Shaping a nanobody against a DUF2218 protein

A lysine projects from a helix of the target, a DUF2218 domain-containing protein from Donghicola, and the starting nanobody surrounds it with aspartates, a serine and a tyrosine. All structures and binding effects described here are computed, and none is measured.

The target, possibly one domain of the full protein: MKTFTIFRTDNASRYLQQLCKHFQHKTEVVFTATEGRCVFDVATAQMIAGDDLLKVTIEAEDAAGLERGQNVIWKHLERFAFRESLPAPDWQIV

The starting nanobody: QVQLQESGGGLVQAGGSLRLSCAASGRIDSDYVMGWFRQAPGKEREFVATVDLDYGSTVYADFVKGRFTLSRDNAKNMVYLQMNSLKPEDTAVYYCGAIDALRPYSATSKDNYWGQGTQVTVSS

Structure prediction before any mutation:
């Protein structure tokens, strides 16, 4: 199962790297300034940073894992992006 | 550092209900979910239910089958497990946990914090 969301922000690469640096001490993470992949037990997150957007894709085997992965990404991004009040994501089915 | 304190366990007849409470001291940060695991004599500690403290989403083990409801009160730093339609098979020590959000069904992550446990005994 896959869902994605797009965050509109000029800080996409910064947030991608903050997320990946946070998780790399906890799990398998590979990233650059513009692409990232984090492997959790219940889901995999993939991120792509453009100039004004951050695309996040969550993949899981079931709906519970999908929701947990979405929440892990959003709760950390929301905290890192405290200065710009990003809207809560609307996850779309791939 | 977080400390967890369970309450509400006891003896109840089959078909009965109990409500377990867990109080957390200290902040539970974004790297954790809260929930309940249980351990029957001679068995490994097993997942019962977890809740995301930021968004309120819950996940239950398959054996729960709608009998248990996990809820939270963030203002009081509390989670609750309402257990209905209890069966003798539910007899166990129930542990409240702050559970690694990346491994939310695992009793064995070294990052997990546990309470002391509360005994639930369901008589036939």
């Amino acid at each position: 199962m896959k869902t994605f969301t797009i965050f509109r922000t000029d800080n996409a690469s910064r947030y991608l790297q903050q997320l990946c640096k946070h998780f790399q001490h906890k799990t398998e993470v590979v990233f650059t300034a513009t692409e990232g992949r984090c492997v959790f037990d219940v889901a995999t997150a993939q991120m792509i940073a453009g100039d004004d957007l951050l695309k996040v894709t969550i993949e899981a085997e079931d709906a519970a894992g999908l929701e947990r992965g979405q929440n892990v990404i959003w709760k950390h991004l929301e905290r890192f992006a405290f200065r710009e009040s990003l809207p809560a994501p609307d996850w779309q089915i791939v | 550092q977080v400390q967890l304190q369970e309450s509400g366990g006891g003896l109840v007849q089959a078909g009965g209900s109990l409500r377990l409470s867990c109080a957390a001291s200290g902040r539970i940060d974004s790297d954790y979910v809260m929930g309940w695991f249980r351990q029957a004599p001679g068995k490994e500690r097993e997942f019962v239910a977890t809740v995301d403290l930021d968004y309120g989403s819950t996940v239950y083990a398959d054996f729960v089958k709608g009998r248990f409801t996990l809820s939270r009160d963030n203002a009081k730093n509390m989670v609750y497990l309402q257990m209905n339609s209890l069966k003798p098979e539910d007899t166990a020590v129930y542990y409240c946990g702050a559970i690694d959000a990346l491994r939310p069904y695992s009793a064995t992550s070294k990052d997990n914090y546990w309470g002391q446990g509360t005994q639930v005994t369901v008589s036939s």

Numbering runs sequentially along each chain, without an antibody scheme. That lysine is Lys75, and the binder's CDR1 and CDR2 loops cover its helix, while CDR3 reaches target Phe23, Phe40 and Asp41. Each candidate is made from, and compared with, the parent sequence, meaning the best design so far.

The first candidate is S57D in CDR2, where serine rests against target Glu67 and hydrogen-bonds to Asn71. It ranks worse. Aspartate keeps these contacts but brings a negative charge close to Glu67, so repulsion is the likely cost.

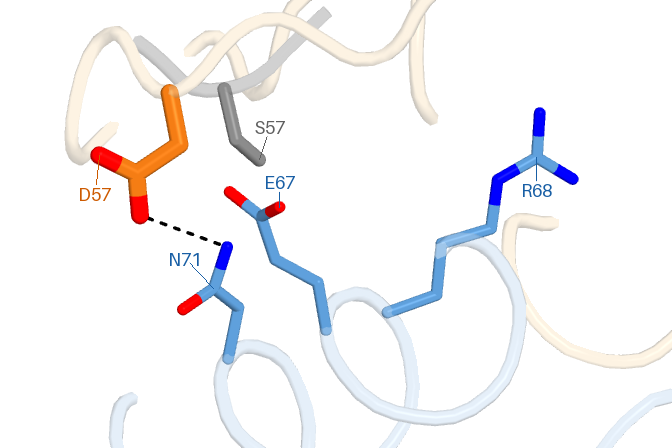
S57D beside target Glu67, Arg68 and Asn71, with the old side chain gray, the new one orange and target residues blue. Each close-up shows one of several predicted models, with close polar atoms joined by dashes; the text goes by what most predictions agree on, which may be fewer bonds.

V59D replaces a CDR2 valine that lies against target Ala64. Predicted affinity is far lower, and no reliable bound arrangement emerges. Alanine offers only a methyl group, which probably cannot repay a carboxylate for giving up its surrounding water.

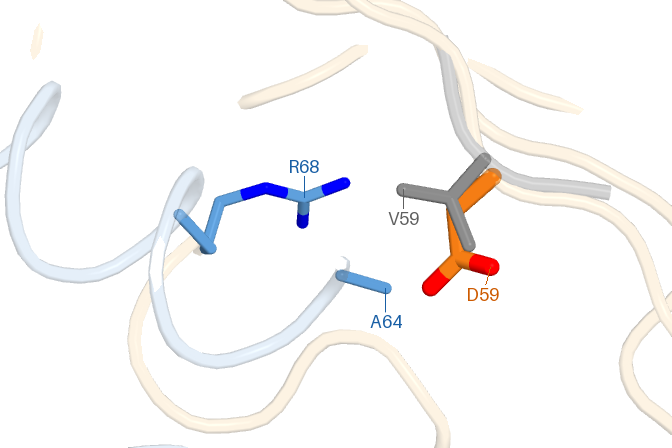
V59D with target Ala64 and Arg68.

Y32F removes the hydroxyl from a CDR1 tyrosine that only grazes target Lys75. Computed binding is essentially unchanged, and the parent sequence stays. Phenylalanine is just as peripheral, suggesting that the hydroxyl contributes little.

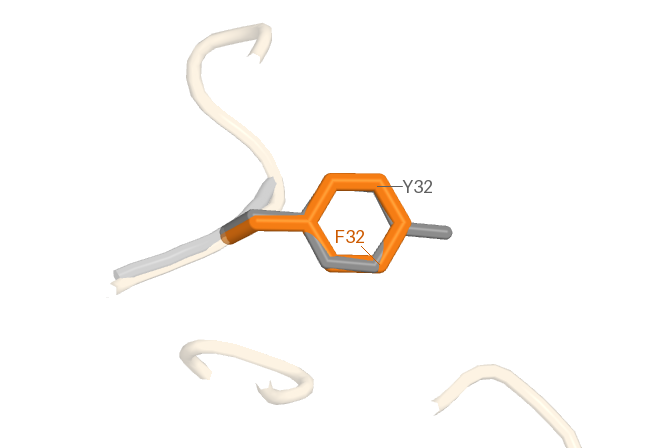
Y32F, with no target residue near enough to draw.

R103N+P104V alters CDR3, where arginine hydrogen-bonds to the backbone of target Lys26 and leans on Asp41, and proline touches Val42. The modelled interface deteriorates. Asn103 scarcely reaches Asp41, although binder Val104 and Tyr105 gain backbone hydrogen bonds to it. Losing a long, positive side chain beside an acid may be the cost, but the substitutions are not tested separately.

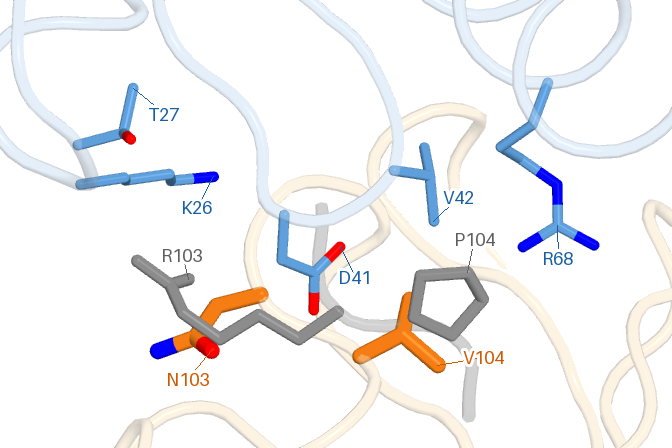
R103N+P104V with target Lys26, Asp41 and Val42.

L102V+P104V pairs the same proline substitution with a smaller residue at 102. Leucine there contacts target Phe23, Lys26, Thr27, Phe40 and Val72, and its backbone bonds to that of Asp41. Predicted affinity is higher, and this becomes the parent sequence. Val102 keeps Phe23, Lys26, Phe40 and the backbone bond, while Val104 adds a backbone hydrogen bond to Asp41. Over in CDR2, Ser57 now hydrogen-bonds to target Arg68. Less bulk and the backbone NH that proline lacks may together let the binder settle differently.

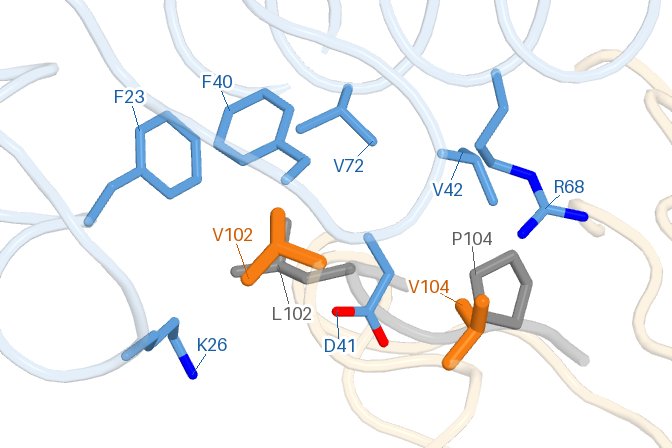
L102V+P104V with target Phe23, Lys26, Phe40, Asp41 and Val42.

S30G+Y32T trims CDR1. Ser30 touches target Lys75, makes a backbone hydrogen bond to it and also bonds to Arg79, while Tyr32 is marginal. Computed binding goes down. Gly30 retains only the backbone bond, and Thr32 has no lasting contact. Lost serine contacts, a looser loop or both could be responsible.

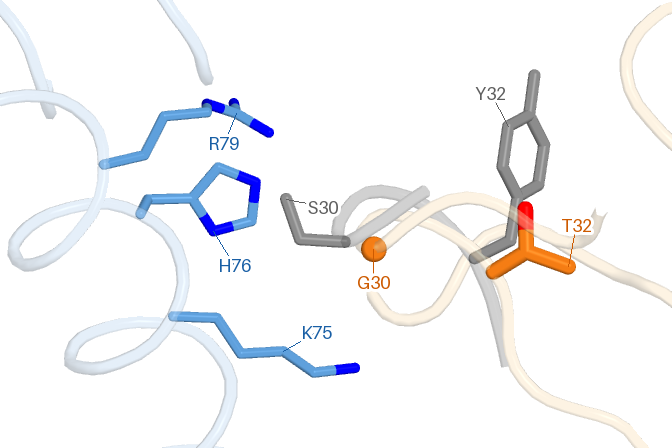
S30G+Y32T with target Lys75, His76 and Arg79.

S57A removes the binder hydroxyl that now bonds to target Arg68. The substitution is predicted to destabilize the complex. Alanine preserves the packing against Glu67 and the backbone bond to Arg68, which points to the missing side-chain hydrogen bond as the cause.

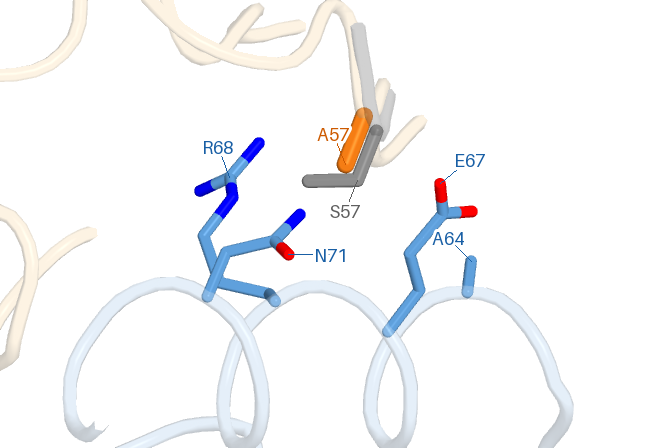
S57A with target Glu67, Arg68 and Asn71.

Y105R replaces a CDR3 tyrosine that lies across target Asp41 and Val42. This candidate ranks worse. Arginine keeps the backbone bond to Asp41 and the Val42 contact but no longer packs against Asp41, and binder Arg103 loses its bond to target Lys26. No salt bridge appears, so the added charge seems not to compensate for the ring.

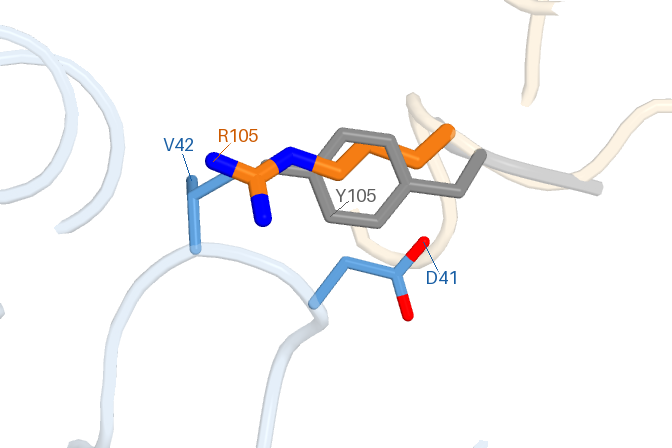
Y105R with target Asp41 and Val42.

D31V+V51I changes a CDR1 aspartate that hydrogen-bonds to target His22 and His76, and a CDR2 valine that brushes Arg68. Predicted affinity holds about level, and neither substitution is kept. Val31 loses the histidines, Ile51 stays marginal, and binder Ser30 releases Lys75 and Arg79. Meanwhile binder Asp52 and Asp54 gain hydrogen bonds to target Asn71, and Tyr32 settles against Lys75, plausibly offsetting the losses.

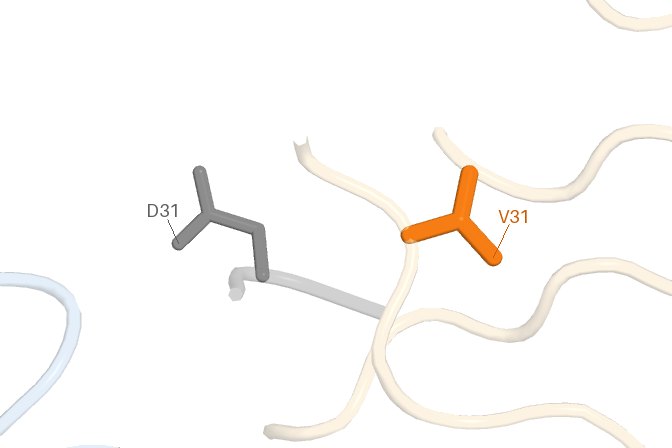
D31V, with the old binder laid onto the new pose and no target residue near enough to draw.

S30T+Y55F adds a methyl group to the serine beside target Lys75 and Arg79, and removes the CDR2 tyrosine hydroxyl that bonds to target Trp74. The ranking hardly moves, so the parent sequence stands. Thr30 keeps its hydrogen bonds but loses its packing, and Phe55 still lies against Asn71, Trp74 and Lys75. The ring appears to matter more than its hydroxyl, though paired substitutions can mask each other.

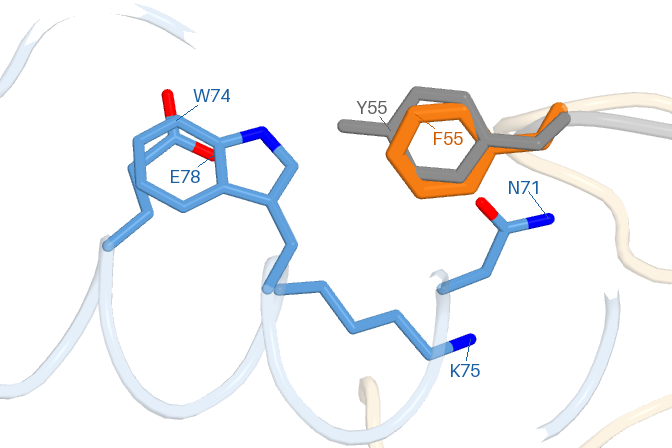
Y55F with target Asn71, Trp74, Lys75 and Glu78.

S57D is now made in a parent sequence whose serine touches target Glu67 and bonds to Arg68. The modelled interface improves, and the substitution is carried forward. Asp57 is still close to Glu67, but it forms a salt bridge with Arg68 and a hydrogen bond to Asn71. That bridge is absent in the first candidate, so the CDR3 substitutions have probably brought Arg68 within reach, letting attraction outweigh repulsion. The same substitution can have opposite effects in different backgrounds.

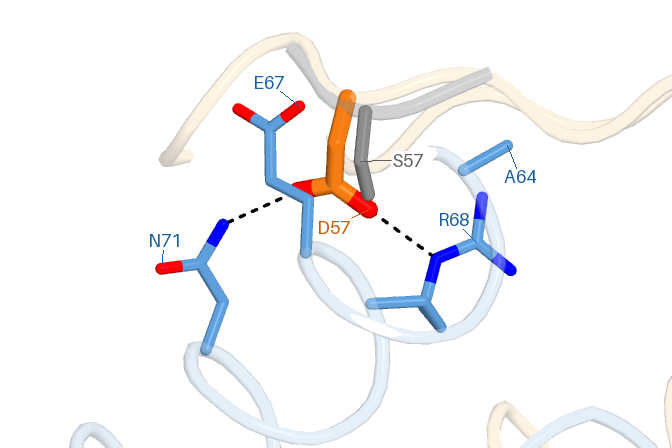
S57D with target Ala64, Glu67, Arg68 and Asn71.

S30I puts a larger, hydrophobic side chain in place of the serine that hydrogen-bonds to target Arg79 and, through the backbone, to Lys75. Computed binding goes up, giving a new parent sequence. Ile30 keeps the backbone bond and nestles against Lys75, His76 and Arg79, while binder Asp29 gains a salt bridge with Arg79. Lysine and arginine have long hydrocarbon stems, which probably explains why isoleucine suits this charged patch.

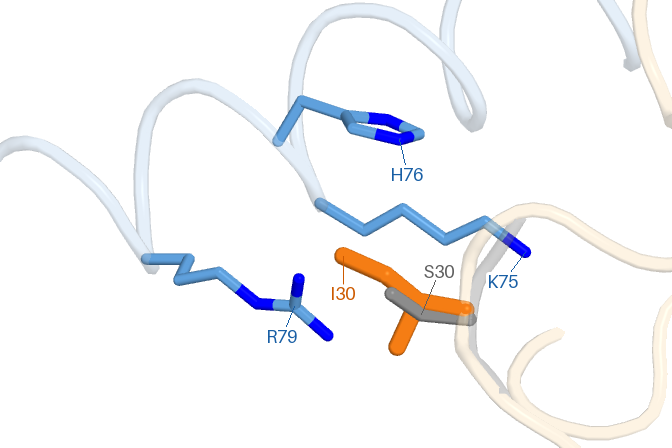
S30I with target Lys75, His76 and Arg79.

A101I+Y105R enlarges a CDR3 alanine that skims target Arg68 and Val72, and replaces the tyrosine on Asp41 and Val42. The candidate ranks about the same and is not adopted. Ile101 meets Val72, and Arg105 here retains the tyrosine's contacts. Target Lys26 switches its salt bridge from binder Asp100 to Asp31, while Asp29 loses its bridge to Arg79. Gains and losses seem to cancel.

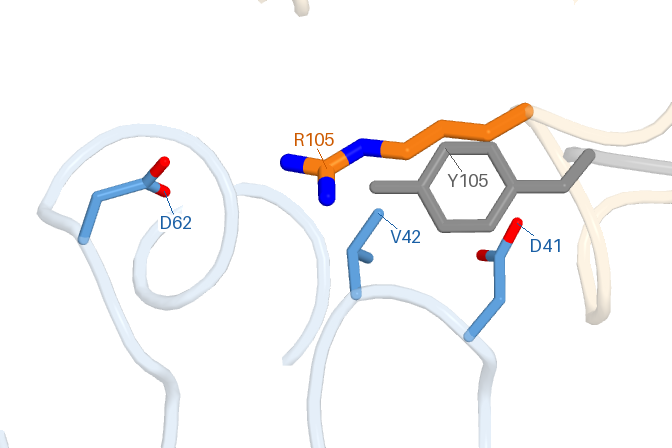
Y105R with target Asp41, Val42 and Asp62.

Y55Q exchanges the binder's ring against target Asn71, Trp74 and Lys75 for a flexible amide. Predicted affinity is lower. Glutamine still reaches Asn71 and Lys75 but loses Trp74 altogether, and the bridge from binder Asp29 to Arg79 disappears. Since phenylalanine is tolerated alongside S30T, aromatic packing against Trp74 is the likelier loss than the hydroxyl.

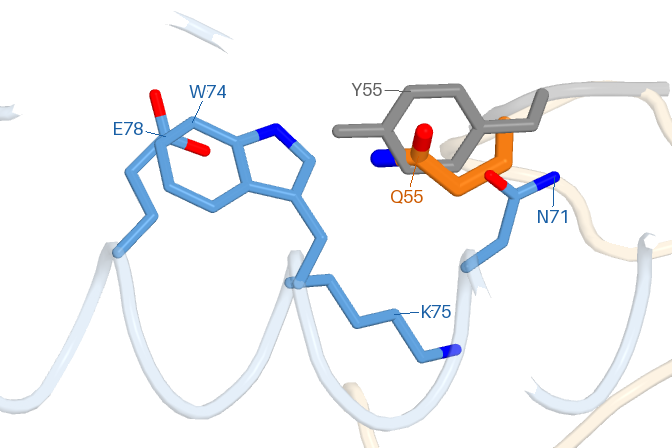
Y55Q with target Asn71, Trp74 and Lys75.

D54Q+D100W replaces aspartates in CDR2 and CDR3 that form salt bridges with target Lys75 and Lys26, respectively. The modelled interface deteriorates sharply. The binder shifts, leaving Gln54 in faint contact with target His22 and His25, and Trp100 without a steady partner. The charge pairs may help position the binder, although tryptophan's bulk could also be to blame.

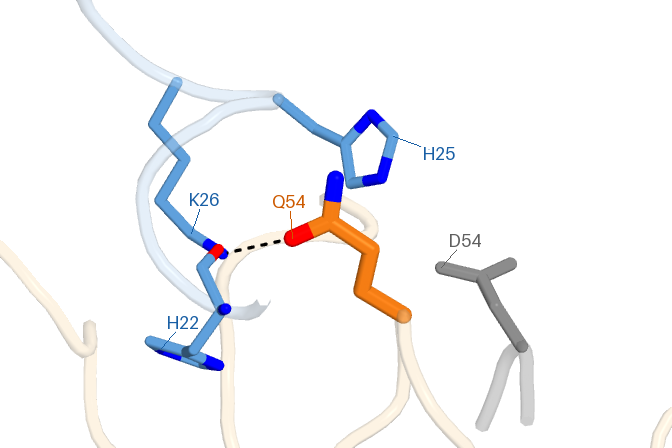
D54Q with target His22, His25 and Lys26, the old binder laid onto the new pose.

V104S puts a small polar residue in CDR3, where valine makes a backbone hydrogen bond to target Asp41. It ranks far worse, and the binder can no longer be placed with confidence. The contacts do not explain this, since serine could make the same bond. Valine's branched side chain may help hold the loop in shape.

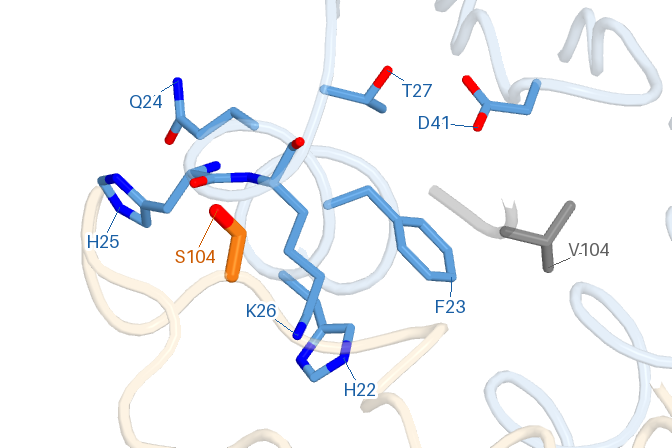
V104S laid onto the earlier design's pose, near target Phe23, Lys26, Thr27 and Asp41.

The best design overall carries S30I+S57D+L102V+P104V. It ranks far better than the start, and its interface is predicted with confidence.

Its sequence: QVQLQESGGGLVQAGGSLRLSCAASGRIDIDYVMGWFRQAPGKEREFVATVDLDYGDTVYADFVKGRFTLSRDNAKNMVYLQMNSLKPEDTAVYYCGAIDAVRVYSATSKDNYWGQGTQVTVSS

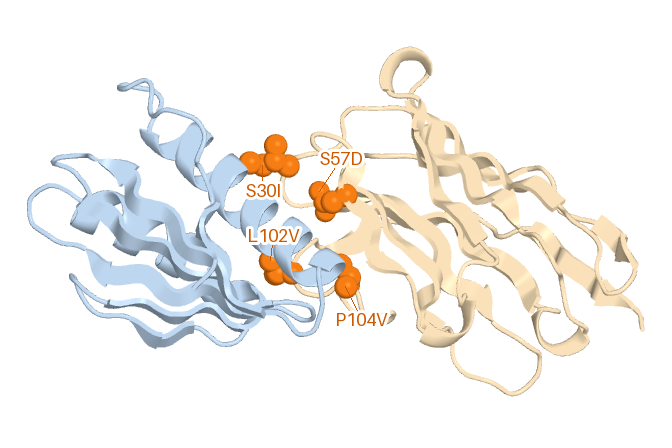
The whole final complex, with the target pale blue, the binder pale orange and the side chains that differ from the start as orange spheres.

The predictions favor a binder that meets this target's positive charges with acids: Asp52 and Asp54 at target Lys75, Asp100 at Lys26 and Asp29 at Arg79. Aspartate at binder position 57 is favored when it can bridge to Arg68, and disfavored when it sits beside Glu67 without that partner.

Among these charges, the predictions favor well-fitted nonpolar side chains: isoleucine at 30 against target Lys75, His76 and Arg79, an aromatic ring at 55 against Trp74, and valine at 59 against Ala64. In CDR3 they favor Val102 and Val104 together, with Arg103 and Tyr105 retained, so that the loop packs against target Phe23 and Phe40 and hydrogen-bonds to Asp41. The changes to avoid most are an acid at 59, serine at 104 and D54Q+D100W. Alanine at 57, glutamine at 55 and trimming positions 30 and 32 together are also predicted to weaken binding.